Target, the flagellar protein FliJ from Pseudomonadota: MALRSQRLHIVLTLAQRDEQKAAQRLATQRQRLSQTEGQLQQLQGYQLEYIEQLHRKGEAGVSARDWLNQQQFMARLETALGQQGRAVAQQQAEVERHISNWQQARARVKAIEAWLETIKAQEQLELGRKEQKALDELIQHYRSRGDID

Starting design, a 65-residue minibinder: MKKKKKEKLLREFNRLKRIFNRIGQKLFQRIIKSGDPGAEKLFSKVMYFFFKELYKAYRKIKKAQ

Computed backbone of the complex, before any changes:
Amino acid sequence: MALRSQRLHIVLTLAQRDEQKAAQRLATQRQRLSQTEGQLQQLQGYQLEYIEQLHRKGEAGVSARDWLNQQQFMARLETALGQQGRAVAQQQAEVERHISNWQQARARVKAIEAWLETIKAQEQLELGRKEQKALDELIQHYRSRGDID
Amino acid sequence: MKKKKKEKLLREFNRLKRIFNRIGQKLFQRIIKSGDPGAEKLFSKVMYFFFKELYKAYRKIKKAQ
Repeated sequence: MALRSQRLHIVLTLAQRDEQKAAQRLATQRQRLSQTEGQLQQLQGYQLEYIEQLHRKGEAGVSARDWLNQQQFMARLETALGQQGRAVAQQQAEVERHISNWQQARARVKAIEAWLETIKAQEQLELGRKEQKALDELIQHYRSRGDID
Repeated sequence: MKKKKKEKLLREFNRLKRIFNRIGQKLFQRIIKSGDPGAEKLFSKVMYFFFKELYKAYRKIKKAQ
């Protein structure tokens, strides 16, 4: 067994472990983004429900003070939506960074895999040369004894 | 086509939200100073008018989805 192939297998195993860790970090970050997106969708749904309720209430009549209260609540909801939207954008950028990290780790695995194929092919050729040499030496031994022609 | 129309509708909806909020703030301050019951009634009518415009814009967005 060739030492170069053995060493490269160890390097490949370590690189594969690093890729798996990067993939897990990406999956975790995508889960966080999904949760933050869900919270934004929840706030959007609250705003739409609120608009529908205010429409029905407005048909029945709303006092001047009630209109002010409703406008102030809508403004606060807009602020919360803006804050959550910025949080989503920040986490989207973090997911892109983790994608890049995972792609780099995967590319290293692919490079090591290609290098290993080259090394294995050379080791196979060297093994074949040694086997042919050993066979040639064995044949020469029996010819010198007269056991074969 | 549908994405550009949806963006346009969303911009109008957001514009009407800003108008509704600004008018509510400005008109209410005048009514507090005046203390006039007729001014309060007018404020409610104006706020309802602009809310109805906002609701129409919301309904257009809902239809486009």

The binder's two helices lie against a mostly helical site, where target Leu48, Ile51, Leu54, Trp67 and Met74 offer nonpolar surface, flanked by target Glu52 and Glu78. All structures and effects on binding here are computed, not measured, and reflect how a structure prediction model judges the interface. Substitutions are always made in the working design, the best binder so far.

## Trial 1

What happens with leucine in place of Lys17 and isoleucine in place of Met47?

Prediction: The variant ranks lower. Position 17 loses its salt bridge to target Glu78, and position 47 stops packing against target Trp67. Either loss could be responsible.

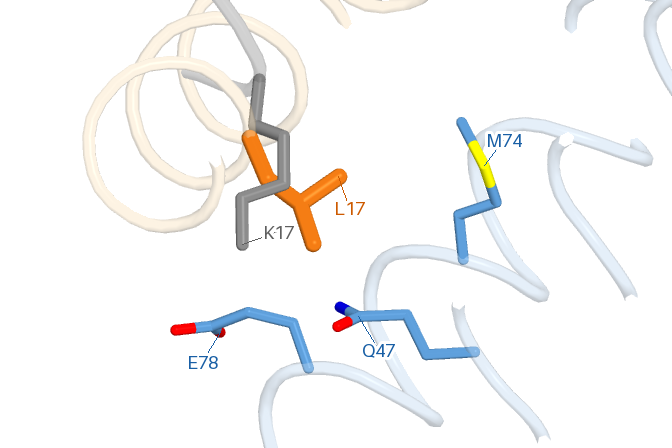
Leucine (new, orange) in place of Lys17 (old, gray), with target Gln47, Met74 and Glu78 (blue). Only one of the repeated predictions is pictured each time, with dashes for its possible hydrogen bonds; the discussion ignores those that don't recur across predictions.

## Trial 2

How does the binder fare with arginine in place of Tyr58, glutamate in place of Arg59 and leucine in place of Lys62?

Prediction: It ranks far lower, with no reliable pose. All three original side chains form hydrogen bonds or salt bridges with target Glu52, which the new glutamate may repel.

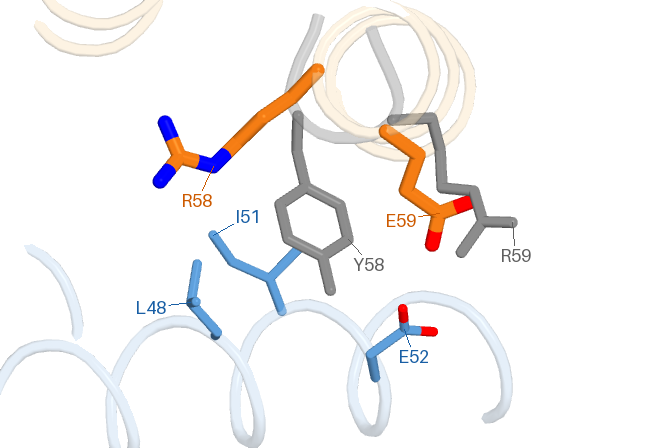
Arg58 and Glu59 overlaid on the earlier pose, with target Leu48, Ile51 and Glu52.

## Trial 3

What follows from aspartate in place of Phe20, alanine in place of Gln25, arginine in place of Glu40 and histidine in place of Tyr48?

Prediction: Predicted binding is greatly reduced, and the binder's placement is uncertain. Phe20 and Tyr48 both lie against target Trp67 in the working design, so lost aromatic packing is a plausible cause.

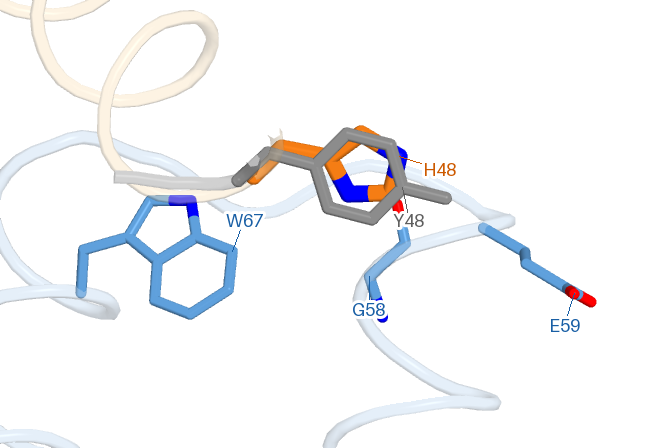
His48 overlaid on the earlier pose, with target Gly58, Glu59 and Trp67.

## Trial 4

What about phenylalanine in place of Met47, methionine in place of Phe51, isoleucine in place of Leu54 and serine in place of Lys62?

Prediction: This design is predicted to bind more weakly. Phe47 retains contact with target Trp67, but Met51 loses target His55, Ile54 trades target Met74 for Ile51, and Ser62 gives up the salt bridge to target Glu52. Their effects cannot be separated.

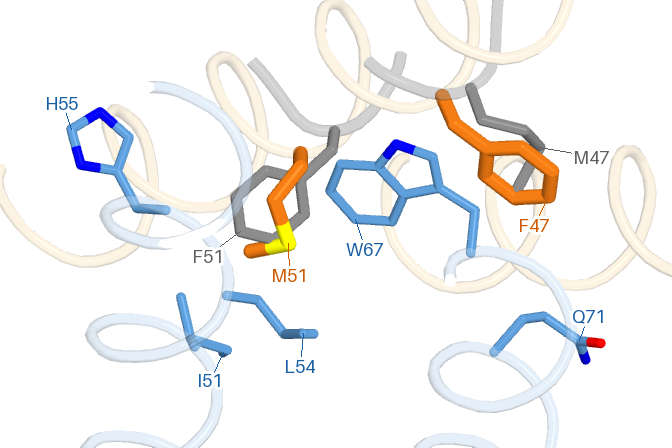
The Met51 and Phe47 substitutions, with target Ile51, Leu54, His55 and Trp67.

## Trial 5

What results from lysine in place of Asn14, leucine in place of Lys17, alanine in place of Phe28 and serine in place of Tyr48?

Prediction: The combination ranks lower and yields no dependable structure. Among several possible causes, serine is probably too small to cover target Gly58 and Trp67 as tyrosine does.

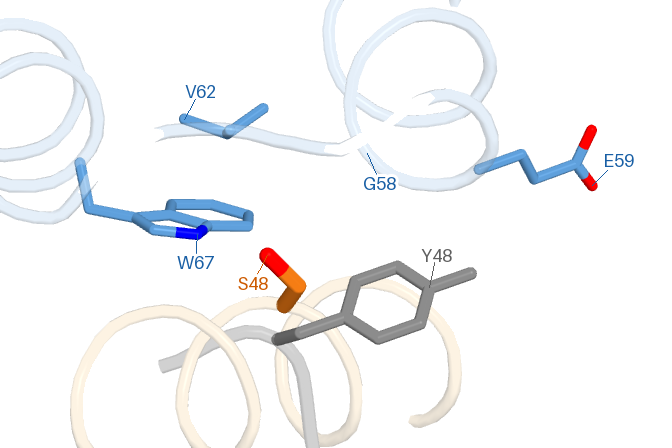
Ser48 overlaid on the earlier pose, with target Gly58, Val62 and Trp67.

## Trial 6

What if the only changes are leucine in place of Lys17 and alanine in place of Phe28?

Prediction: Predicted binding is essentially unchanged, and the starting design stays. Leu17 exchanges a salt bridge for packing against target Met74, while Ala28 still reaches target Leu68. This points to position 14 or 48 in trial 5, more likely 48, since Asn14 makes no lasting contact.

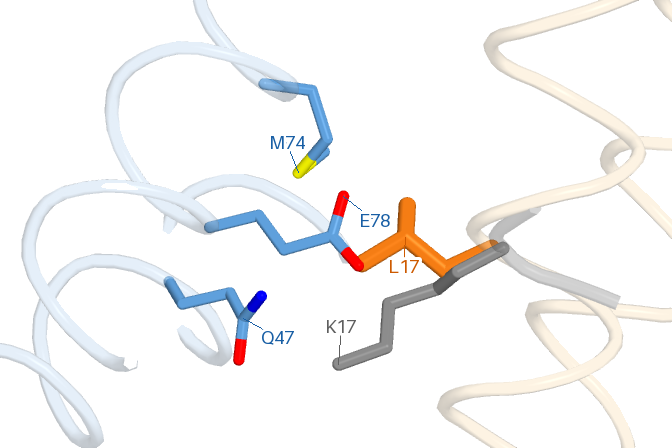
Leucine in place of Lys17, with target Gln47, Met74 and Glu78.

## Trial 7

What is the effect of leucine in place of Phe13 and tryptophan in place of Tyr55?

Prediction: The pair is predicted to be damaging. Trp55 preserves the hydrogen bond to target Glu52, but both positions lose target Ile51, suggesting that covering this nonpolar residue matters.

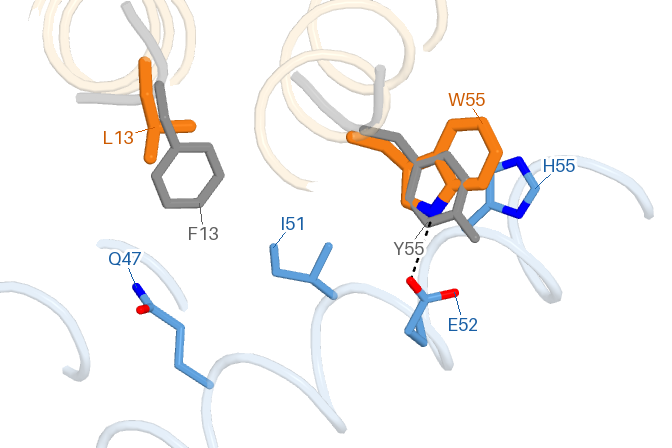
The Trp55 and Leu13 substitutions, with target Ile51, Glu52 and His55.

## Trial 8

What comes of phenylalanine in place of Asn21, alanine in place of Gly24, methionine in place of Phe28 and arginine in place of Tyr58?

Prediction: The variant ranks much lower. The original residues meet target Leu48, Glu52, Leu68 and Gln71, among others, but without a trustworthy new pose the cause remains open.

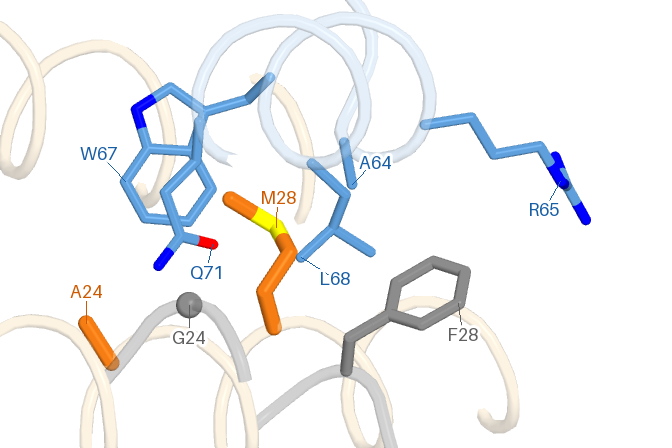
Met28 and Ala24 overlaid on the earlier pose, with target Arg65, Leu68 and Gln71.

## Trial 9

What happens with phenylalanine in place of Leu10, tyrosine in place of Phe51 and arginine in place of Tyr58?

Prediction: Predicted binding is improved, and this becomes the working design. The pose shifts, and Tyr51 packs against target Leu54 and Val62 while its added hydroxyl allows a hydrogen bond to target Gln70. Arg58 hydrogen-bonds to target Gln47 and the backbone of target Gln44, a residue Phe10 only grazes. Arg58 also appears in trials 2 and 8, so its value may depend on the accompanying substitutions.

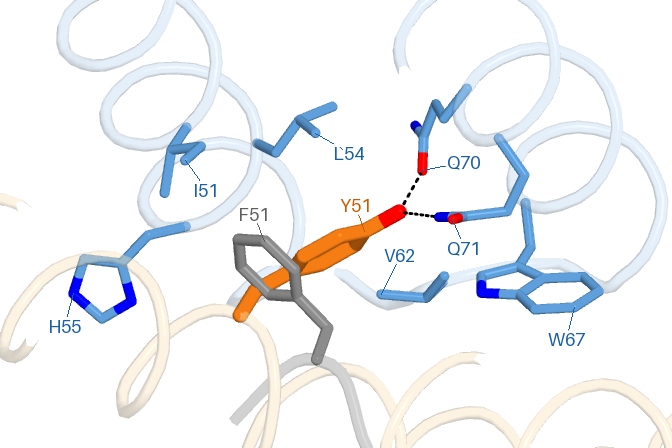
Tyrosine in place of Phe51, with target Leu54, Val62 and Gln70.

## Trial 10

How does the design respond to alanine in place of Phe43 and leucine in place of Arg59?

Prediction: It is predicted to bind far more weakly and cannot be placed reliably. Phe43 rests against target Ser63, Ala64 and Trp67, whereas Arg59 now only brushes target Leu48, making the missing ring the likelier cause.

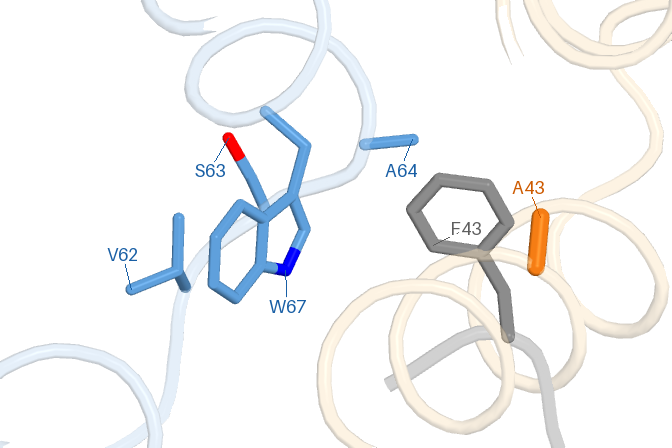
Alanine in place of Phe43, with target Ser63, Ala64 and Trp67.

## Trial 11

What about glutamate in place of Phe20 and isoleucine in place of Met47?

Prediction: The pair ranks higher and is carried forward. Glu20 replaces packing against target Trp67 with hydrogen bonds to target Trp67 and Gln71, whose NH groups suit a carboxylate. Ile47 keeps methionine's contacts with target Val62 and Trp67. The shorter aspartate of trial 3 comes with other substitutions and an earlier pose, so the two acids are not directly comparable.

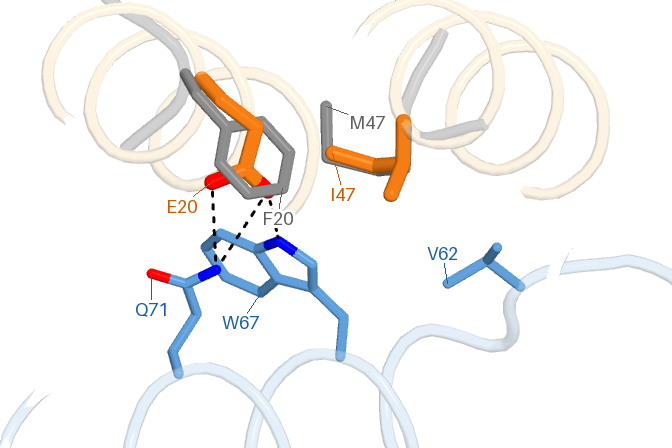
The Ile47 and Glu20 substitutions, with target Val62, Trp67 and Gln71.

## Trial 12

What follows from alanine in place of Lys8, lysine in place of Asn21 and leucine in place of Gln25?

Prediction: These are predicted to be tolerated, without gain, and are not kept. Position 8 stays off the interface, and Leu25 meets target Trp67 as glutamine does. Position 21 loses its hydrogen bond to target Gln71, apparently at little cost.

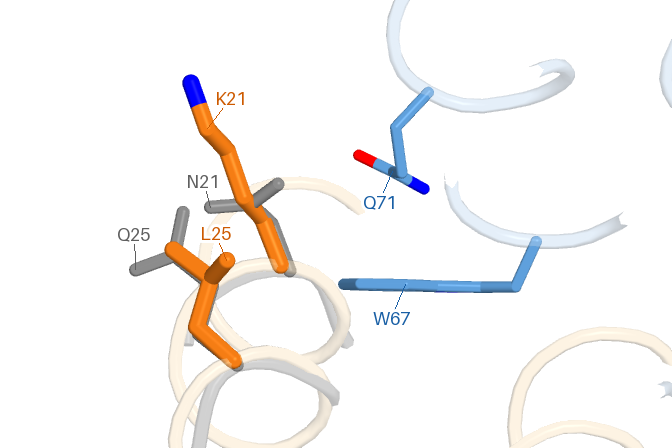
The Lys21 and Leu25 substitutions, with target Trp67 and Gln71.

## Trial 13

What results from leucine in place of Asn14, threonine in place of Asn21, lysine in place of Ile47 and phenylalanine in place of Leu54?

Prediction: Predicted binding is sharply reduced, leaving the pose unresolved. Lys47 would put a charge against nonpolar target Val62 and Trp67, a likely penalty, though the other substitutions may contribute.

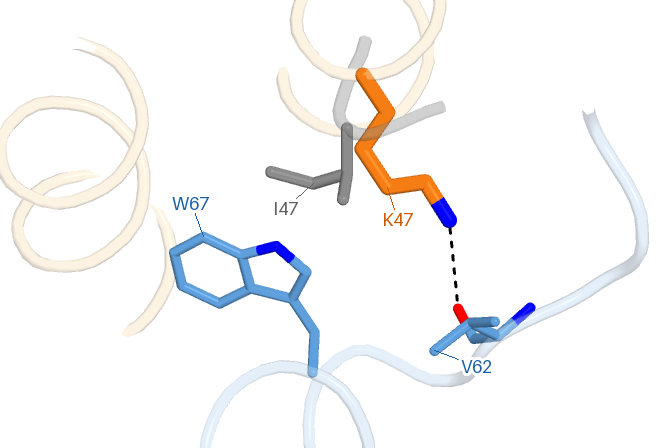
Lysine in place of Ile47, with target Val62 and Trp67.

## Trial 14

What is the effect of phenylalanine in place of both Tyr51 and Tyr55?

Prediction: The design ranks lower. Phe55 still lies against target Glu52 and His55, but Phe51 loses both packing and hydrogen bonding with target Gln70. Of the two hydroxyls, that of Tyr51 seems more important.

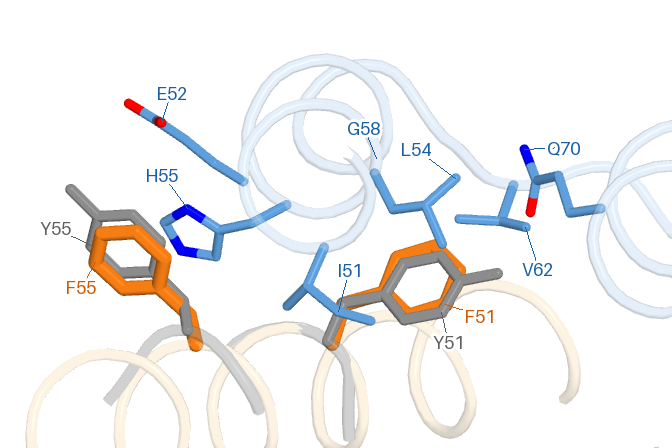
The Phe51 and Phe55 substitutions, with target Glu52, His55 and Gln70.

## Trial 15

What comes of threonine in place of Phe10, valine in place of Lys17, isoleucine in place of Gln25 and glutamine in place of Tyr48?

Prediction: Weaker binding is predicted. Thr10 loses target Gln44 and Leu48, and Val17 hardly reaches target Met74 and Glu78, while Ile25 retains target Trp67. Gln48 gives up target His55 but hydrogen-bonds to the target backbone at Gly58 and Glu59, apparently too little compensation.

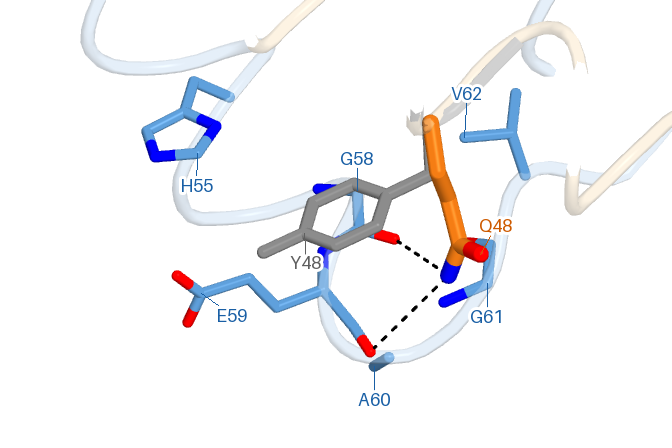
Glutamine in place of Tyr48, with target His55, Gly58 and Glu59.

## Trial 16

How does the binder fare with lysine in place of Asn21 and alanine in place of Phe28?

Prediction: It ranks about the same, so the working design stands. Lys21 again drops the hydrogen bond to target Gln71, and Ala28 touches target Trp67 and Leu68. As in trial 6, the ring at position 28 looks dispensable.

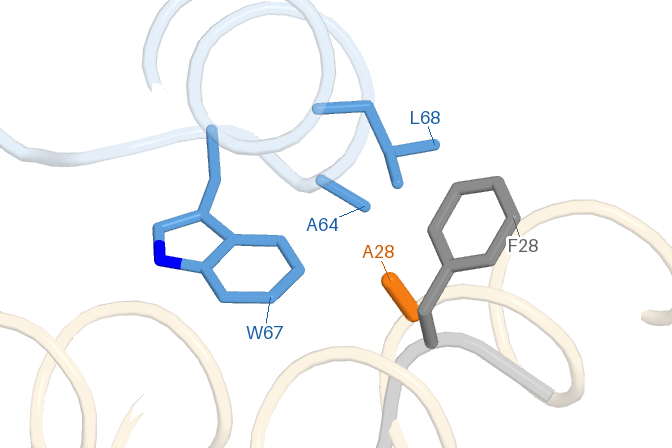
Alanine in place of Phe28, with target Ala64, Trp67 and Leu68.

## Trial 17

What about phenylalanine in place of Asn21, asparagine in place of Ile47, aspartate in place of Tyr51 and glutamate in place of Arg58?

Prediction: The set is predicted to be severely damaging, and no credible pose emerges. Small polar groups at 47 and 51 probably cover target Val62 poorly, and Glu58 may repel target Glu52.

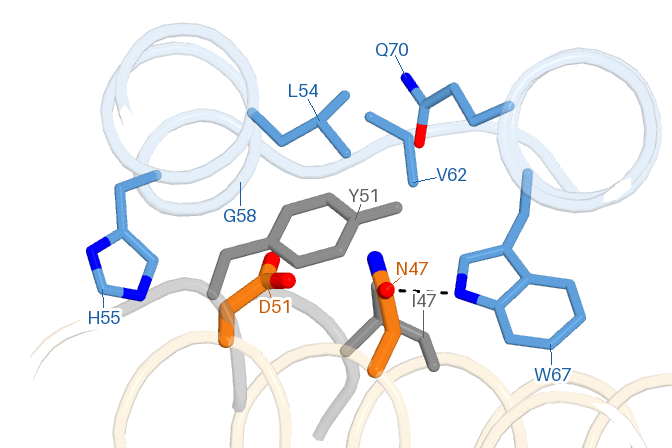
The Asp51 and Asn47 substitutions, with target Leu54, Val62, Trp67 and Gln70.

## Trial 18

What happens with leucine in place of both Phe13 and Lys17, lysine in place of Asn21 and isoleucine in place of Ala57?

Prediction: The variant is predicted to bind more tightly and becomes the working design. Leu13, Leu17 and Lys21 pack against target Ile51, Met74 and Gln71 respectively, and binder Asn14 gains a hydrogen bond to target Gln47. With the salt bridge to target Glu78 gone and Ile57 making no stable contact, the contacts do not fully explain the gain.

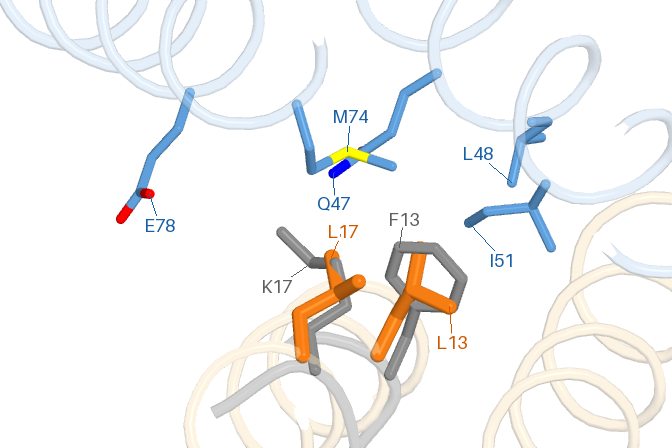
The Leu13 and Leu17 substitutions, with target Gln47, Ile51, Met74 and Glu78.

## Trial 19

What follows from leucine in place of both Gln25 and Lys62?

Prediction: Predicted binding is about the same, and neither is kept. Position 25 still rests against target Trp67, and position 62 still only skims target Leu48.

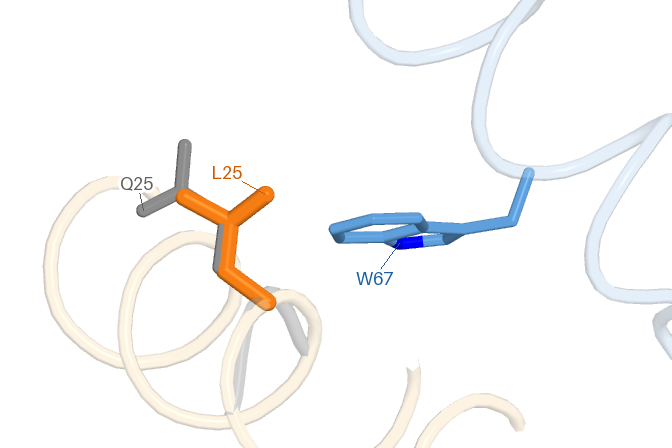
Leucine in place of Gln25, with target Trp67.

## What the target wants

The best design carries the substitutions of trials 9, 11 and 18, ranks far above the start and has a confidently predicted interface: MKKKKKEKLFRELNRLLRIEKRIGQKLFQRIIKSGDPGAEKLFSKVIYFFYKELYKIRRKIKKAQ

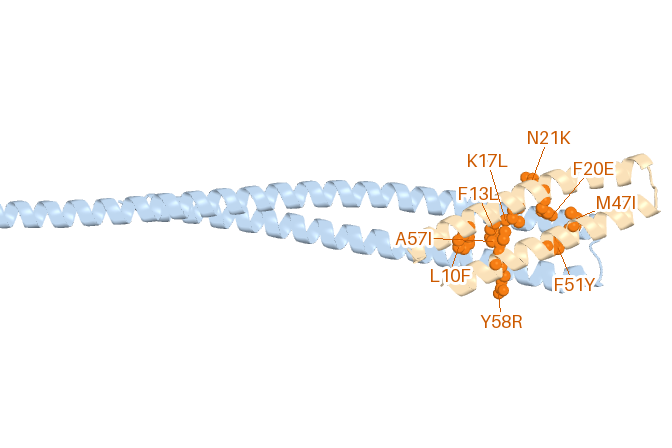
The final complex, with the target pale blue, the binder pale orange and side chains that differ from the start as orange spheres.

The predictions favor a nonpolar core around target Val62 and Trp67, supplied by binder Phe43 and an uncharged, hydrophobic side chain such as isoleucine at 47. Beside it they favor hydrogen bonds, from Tyr51 to target Gln70 and from Glu20 to target Trp67 and Gln71. Aromatic residues at binder positions 48 and 55 cover target His55. Farther along, binder Phe10, Leu13 and Arg58 cover the patch formed by target Leu48 and Ile51, and Leu17 meets target Met74.

Binder positions 25, 28 and, in the final pose, 62 appear permissive. The predictions argue against shrinking binder residues 43 or 48, putting charged or small polar groups at 47 or 51, removing the Tyr51 hydroxyl, and placing acids near target Glu52. Because every trial combines substitutions, each of these preferences remains an inference.